Sequence changes in a minibinder against a Photobacterium MutT-like protein

The target is a MutT-like protein from Photobacterium.

Target sequence: MSPRLSIRAVFYKDDKILLCKHHDDRGFWYITPGGGVEHGETLEDAFHREIKEEVGLQAEMGKVLCIRDLISDRQPTSYLPNHFHQVEIFVEGINPIFTHEPHKMDPAQIGYEWIKLDDLPSLLFFPSSLVDIFQHKNFSNIYLGHKL

Starting binder sequence: GIVEAFIELLESFFQRLGEGKVEAEALNDVKAALVKMPKEEKVKLMRNKEFKDLLSKYLDSENEAVQSAAGDYVARASPIFHDIEQALEAEQ

Backbone model:
Amino acid sequence: MSPRLSIRAVFYKDDKILLCKHHDDRGFWYITPGGGVEHGETLEDAFHREIKEEVGLQAEMGKVLCIRDLISDRQPTSYLPNHFHQVEIFVEGINPIFTHEPHKMDPAQIGYEWIKLDDLPSLLFFPSSLVDIFQHKNFSNIYLGHKL
Amino acid sequence: GIVEAFIELLESFFQRLGEGKVEAEALNDVKAALVKMPKEEKVKLMRNKEFKDLLSKYLDSENEAVQSAAGDYVARASPIFHDIEQALEAEQ
């Protein structure tokens, strides 16, 4: 079993962060644009593919902001199966240019939004363990270890 | 019931993907079924041992397409279940 590699795009503008907005019967929830890296892709390839698919935007990939492990076997939860292992790499997105057609959005996704950083702790944001880092732009420690 | 039907849908998708009979994009039909599932049934599914064992089996698959699709499913579905579990704990 190999770890799943995921790339996440972090766009800041003024006091806001760009998030994909989702809705289901529990209400709204938010996550940075991104997803799994496919075999044969560089991180930059996956970055461009995911932001085009989910948000319909083009952008430059900037620096790596942080990296976390998510390893279900280390910490039992009700919502993750055993043997789930993901490495998530969060990278800066630069100079976004929005198009009109996001493509291949997940079924729960209804759009995207610029969310005020001050509001981030009050939202259902994932990964929830990283809210403070993203709210305050505290990227002084790139590798975060295992975080739920 | 709804939970058993969903587990059968998910298992059928992974079996067919491993046999080359469907594309990975067909996972979106499974995800859509999860999104539409009533909250009380999502709670039952989240706590269902067979469902969790099935996901663990496919995460461990030697078939790269199956393993990748299982990882994508778990990564995309986990926020749905995480919030439900936190809400249930808060009711204590």

All structures and binding outcomes described here are computed predictions, not measurements.

Step 1. The mutation F81->I, in helix 5 of the binder, is expected to reduce affinity. In the starting design, F81 rests against the target's Y79, ring against ring. With isoleucine there, the binder cannot be placed reliably on the target, so there are no new contacts to compare. One plausible reading is that a smaller, branched side chain is a poor substitute for a broad aromatic face next to this tyrosine. The starting sequence remains the best design so far.

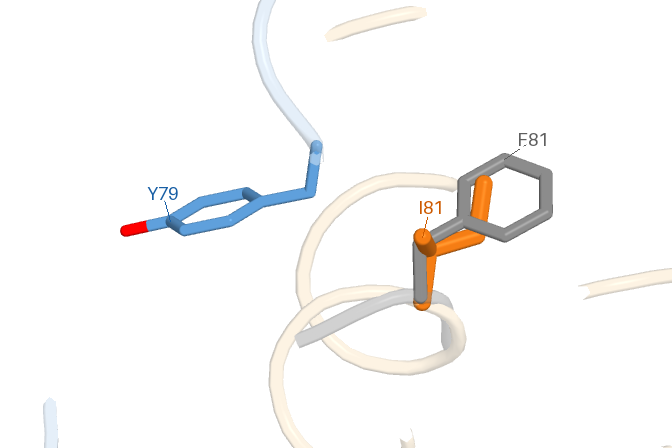
Binder mutation F81->I beside target Y79, with the old side chain in gray, the new one in orange and the target in blue. Here and below, any dashes link polar atoms that lie close in one sampled model; the description keeps to bonds found in a majority of the models.

Step 2. With S78->M, also in the binder's helix 5, predicted binding is essentially unchanged. The serine only grazes target Y79 and L80, whereas methionine lies against both and reaches target L70. Elsewhere, the backbone of binder I80 loses its hydrogen bond to target R26, and binder K39 comes near that similarly charged arginine. These shifts may offset the added nonpolar contact, and the serine stays.

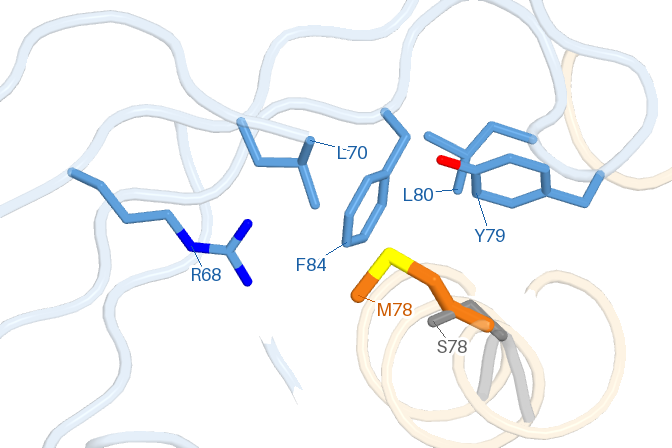
Binder mutation S78->M with target R68, L70, Y79, L80 and F84.

Step 3. Further along helix 5 comes D83->R, and the modelled interface improves greatly. The aspartate touches target R26 and L124 without forming a salt bridge. Arginine keeps those neighbors, makes a salt bridge with target D24, donates a hydrogen bond to the backbone of target R26, and lies along target G27 and W29. A long, positive side chain seems well suited here, since its stem can cover nonpolar surface while its tip reaches the acid in the loop. This becomes the best design so far.

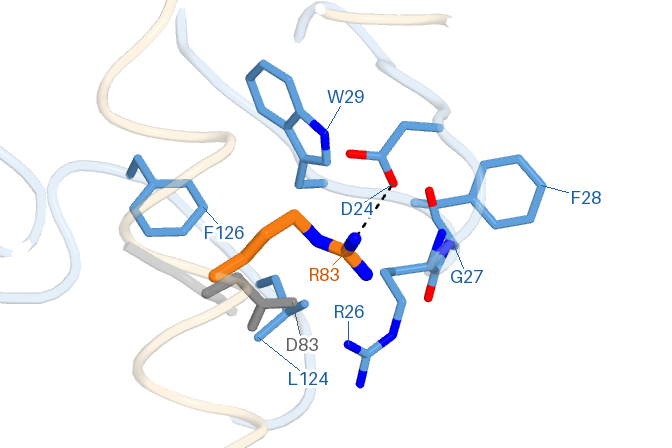
Binder mutation D83->R among target residues including D24, R26, G27, W29 and L124.

Step 4. Predicted binding is sharply reduced by the binder mutation S78->W. Where serine makes only glancing contact with target Y79 and L80, tryptophan presses against both and extends to target P127. Meanwhile, binder K52 loses a hydrogen bond to the backbone of target L80. The large, rigid ring may disturb the way this target loop sits on the binder, something the flexible methionine could avoid. Touching more of the target does not guarantee a better fit, and the mutation is dropped.

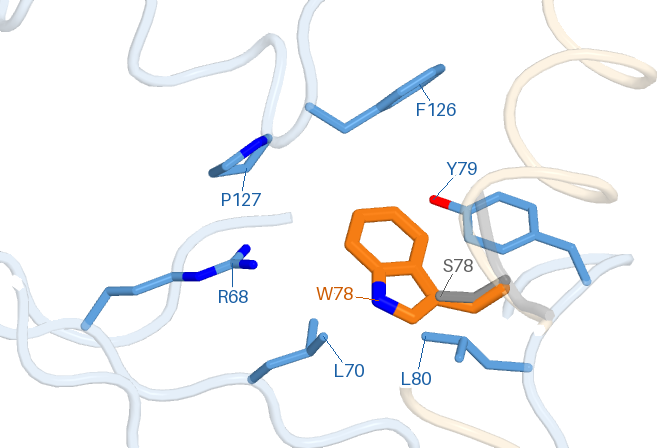
Binder mutation S78->W with nearby target residues, including Y79, L80 and P127.

Step 5. In helix 2 of the binder, K31->M is expected to enhance affinity. The lysine forms a salt bridge with target D106 and leans on target P107, and methionine keeps only the proline contact. Giving up a salt bridge may cost little when it is exposed to water, and an uncharged side chain is probably a better neighbor for the proline ring. Binder R76 also no longer sits close to the positive charge of target R8, so part of the benefit could be indirect. M31 joins R83 in the best design so far.

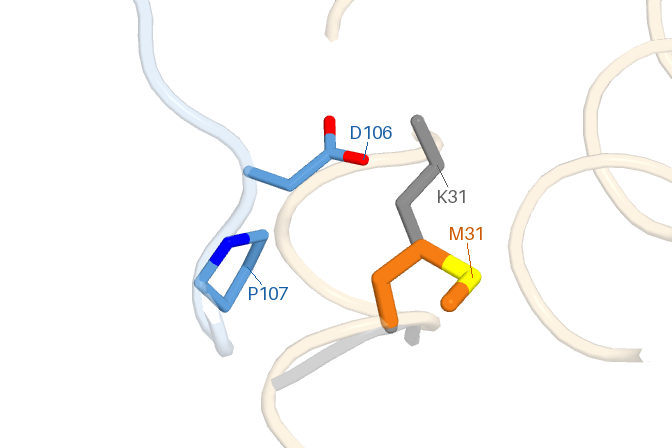
Binder mutation K31->M next to target D106 and P107.

Step 6. After A75->G in the binder's helix 5, the modelled interface deteriorates. Alanine's methyl group sits against target R4, while glycine, with no side chain, scarcely reaches target R4, F84 or Q86. The backbone of binder G71 gains a hydrogen bond to target R4, but other contacts disappear, including that of binder P79 with target I31. Glycine probably leaves a small gap, and it also tends to destabilize helices. The alanine is kept.

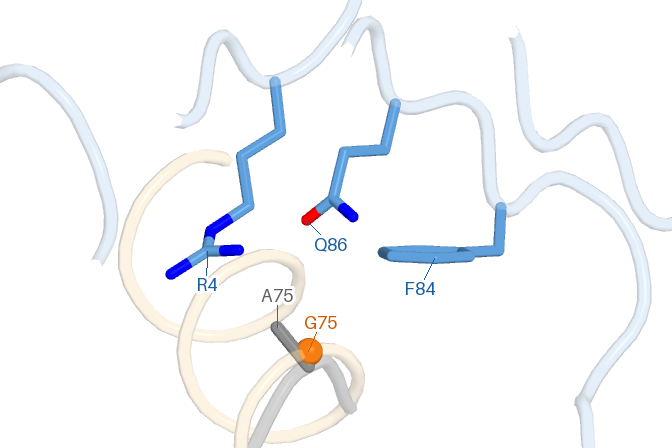
Binder mutation A75->G with target R4, F84 and Q86.

Step 7. The mutation R83->D restores the binder's original aspartate, and predicted binding is reduced. The salt bridge to target D24 disappears along with this residue's contacts to target R26, W29 and F126, leaving only the one to L124. This supports the reading of step 3, now in a design that carries M31: reach and positive charge appear to be worth having here, even with the target's positive R26 close by. R83 stays in place.

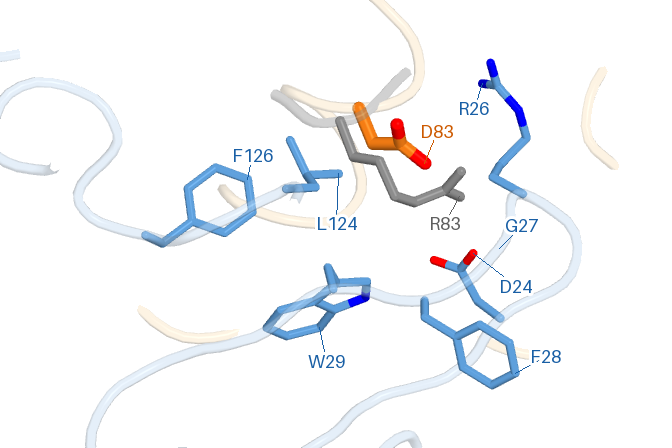
Binder mutation R83->D among target residues including D24, R26, W29, L124 and F126.

Step 8. Enlarging binder position 75 with A75->V is expected to reduce affinity. Valine keeps the alanine's contact with target R4 and adds target F84. However, binder K52 loses its hydrogen bonds to the backbone of target S78 and L80, and the backbone of binder K39 loses its bond to target D25. The extra bulk may nudge the binder out of position, and valine is also less comfortable in a helix. Alanine, which fares better than both a smaller and a larger residue, is retained.

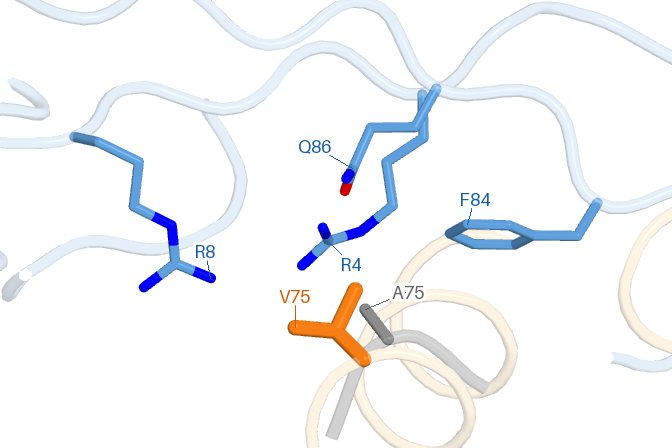
Binder mutation A75->V with target R4, R8, F84 and Q86.

Step 9. The binder next takes S78->E, and the modelled interface improves. Glutamate settles against target Y79 and L80, which the serine hardly reaches, and binder H82 gains a hydrogen bond to target Y79. No salt bridge appears, so the contacts give the charge no clear role. Taken with methionine and tryptophan, which were tried in earlier designs, the result suggests that this spot suits a side chain that is flexible and polar as well as longer than serine. E78 is carried forward with M31 and R83.

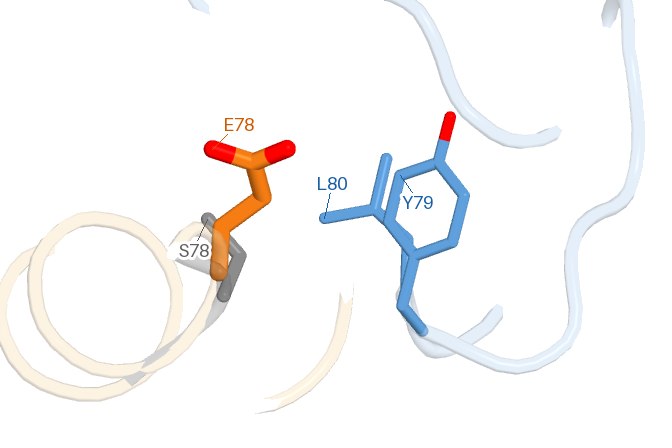
Binder mutation S78->E beside target Y79 and L80.

Step 10. Predicted binding is reduced when P79->V is made in the binder's helix 5. Proline contacts target F126, and valine keeps that contact while adding target W29, so the contacts do not explain the loss. Proline often bends a helix, and it may be giving this one a shape that fits the target. The best design so far keeps P79.

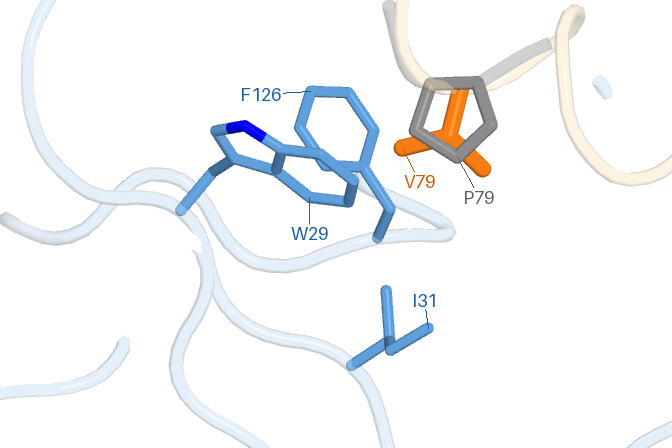
Binder mutation P79->V with target W29, I31 and F126.

Step 11. Earlier in the same helix, Q67->R leaves predicted binding about the same. Glutamine and arginine both lie against M1, the first residue of the target, and nothing else at the interface changes. The new positive charge finds no acidic partner, which may be why it brings no benefit. The mutation is not adopted.

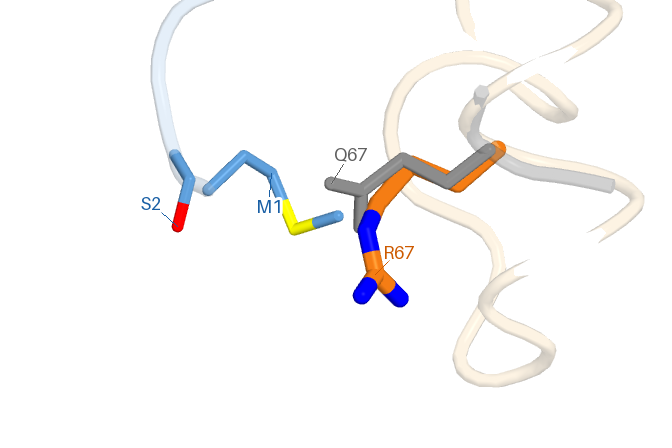
Binder mutation Q67->R near target M1 and S2.

Step 12. With E85->L, toward the far end of the binder's helix 5, the modelled interface deteriorates. The glutamate accepts a hydrogen bond from the target's S78 and touches target Y79. Leucine still touches the tyrosine, but its side chain cannot form hydrogen bonds, and binder K52 also loses its bond to the backbone of target L80. New polar contacts from binder K39 and K42 to target D25 apparently do not make up for the looser hold on the loop around Y79. E85 is kept.

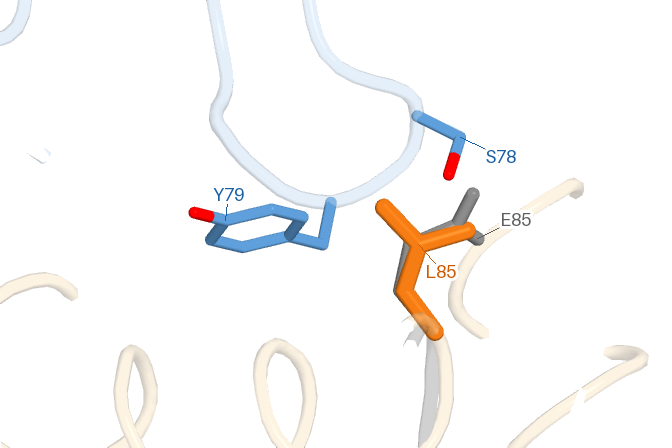
Binder mutation E85->L beside target S78 and Y79.

Step 13. Back in the binder's helix 2, M31->V is expected to have little effect on affinity. Valine meets target P107 just as methionine does. Elsewhere, binder K42 gains salt bridges to target D24 and D25, while binder D60 loses a hydrogen bond to target H83. Together with step 5, this suggests that nonpolar character matters more than exact shape at position 31. Methionine remains in the best design so far.

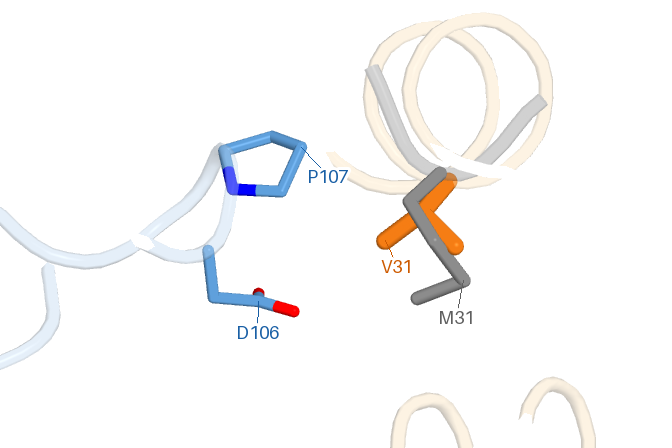
Binder mutation M31->V next to target D106 and P107.

Step 14. Predicted binding is effectively unchanged by K39->R in helix 3 of the binder. The lysine lies against target R26, bringing positive charges close together, and arginine does the same. The swap preserves both the contact and the likely repulsion, which fits the neutral result. It is not carried forward.

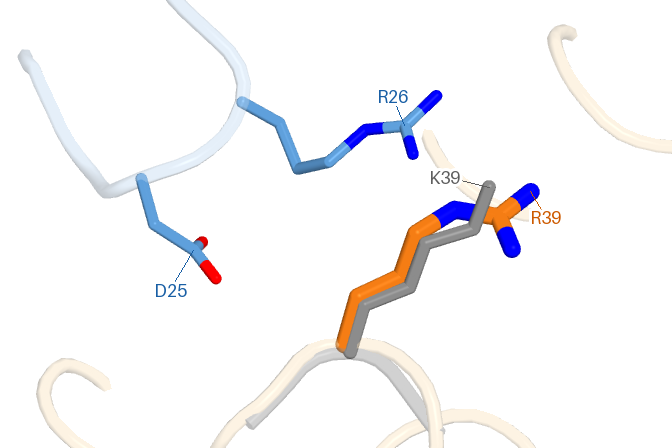
Binder mutation K39->R with target D25 and R26.

Step 15. The modelled interface holds steady after R76->Y in the binder's helix 5. Arginine forms a salt bridge with target D106. Tyrosine replaces this with hydrogen bonds to D106 and to the backbone of target A108, and it rests against target D106 and P107. The two ways of engaging this loop seem to be worth about the same, and R76 stays.

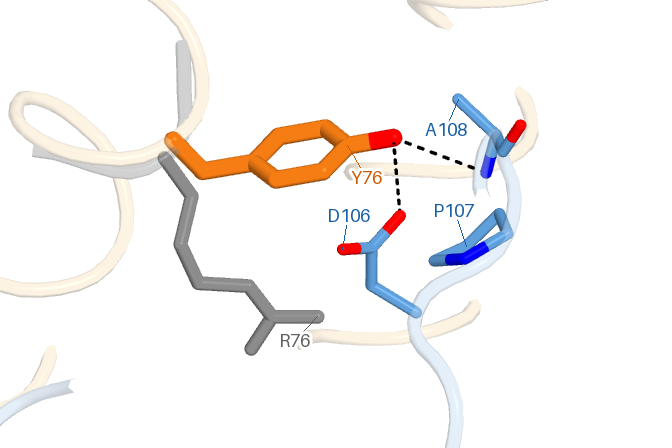
Binder mutation R76->Y with target D106, P107 and A108.

Step 16. The binder mutations K39->Y in helix 3 and R83->K in helix 5 are made together, and predicted binding is improved. Tyrosine keeps the contact of position 39 with target R26 but carries no positive charge. Lysine at 83 keeps the salt bridge to target D24 and the contacts with target W29 and F126, picks up target L124, and no longer sits against R26. Binder A75 also gains a contact with target F84. Each mutation takes a like charge away from target R26, a plausible reason for the gain, but neither is tested alone, so the credit belongs to the pair. Both are kept.

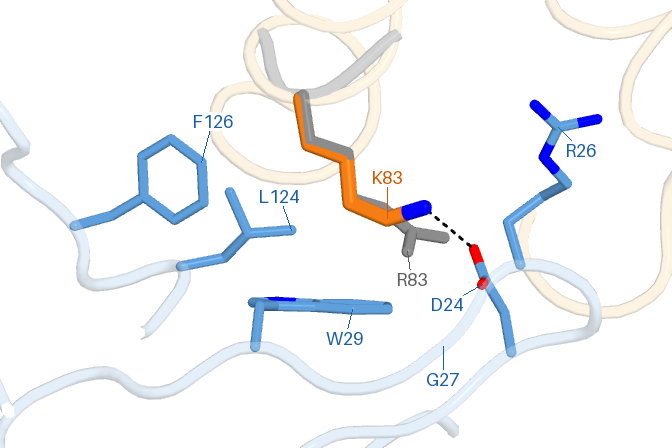
Binder mutation R83->K among target D24, R26, G27, W29, L124 and F126.

The design from step 16 is the best overall. It differs from the start by K31->M, K39->Y, S78->E and D83->K, and its predicted binding is greatly improved over that of the starting design.

Final binder sequence: GIVEAFIELLESFFQRLGEGKVEAEALNDVMAALVKMPYEEKVKLMRNKEFKDLLSKYLDSENEAVQSAAGDYVARAEPIFHKIEQALEAEQ

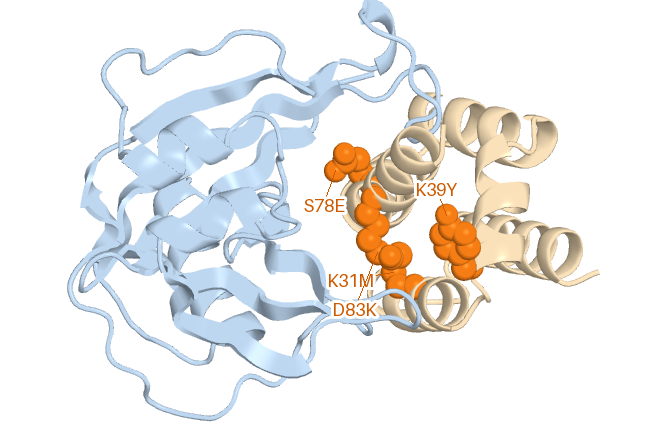
The whole final complex, with the target in pale blue, the binder in pale orange and the side chains that differ from the start as orange spheres.

Against this target, the predictions favor an interface carried mainly by the binder's helix 5. The clearest preference is at position 83, for a long, positive side chain that reaches target D24 while lying across target W29 and F126. Around target Y79, they favor glutamate at binder position 78, an aromatic ring at 81, and a hydrogen-bonding residue such as glutamate at 85. Alanine at 75 and proline at 79 fare better than the replacements tried, while position 76 can engage target D106 with either arginine or tyrosine.

On the other helices, the predictions favor a nonpolar residue at binder position 31, against target P107. Tyrosine at 39 suits target R26, at least in combination with K83. In helix 4, binder K52, L55, S56 and L59 contact the target loop from S78 to F84, although no mutation tests them directly.

The predictions argue against aspartate at 83, tryptophan at 78, glycine or valine at 75, valine at 79, isoleucine at 81 and leucine at 85, and probably against crowding positive charge around target R26. Extra nonpolar contact alone is a poor guide, since at binder positions 75, 78 and 79 larger hydrophobic contacts appear without any gain in predicted affinity.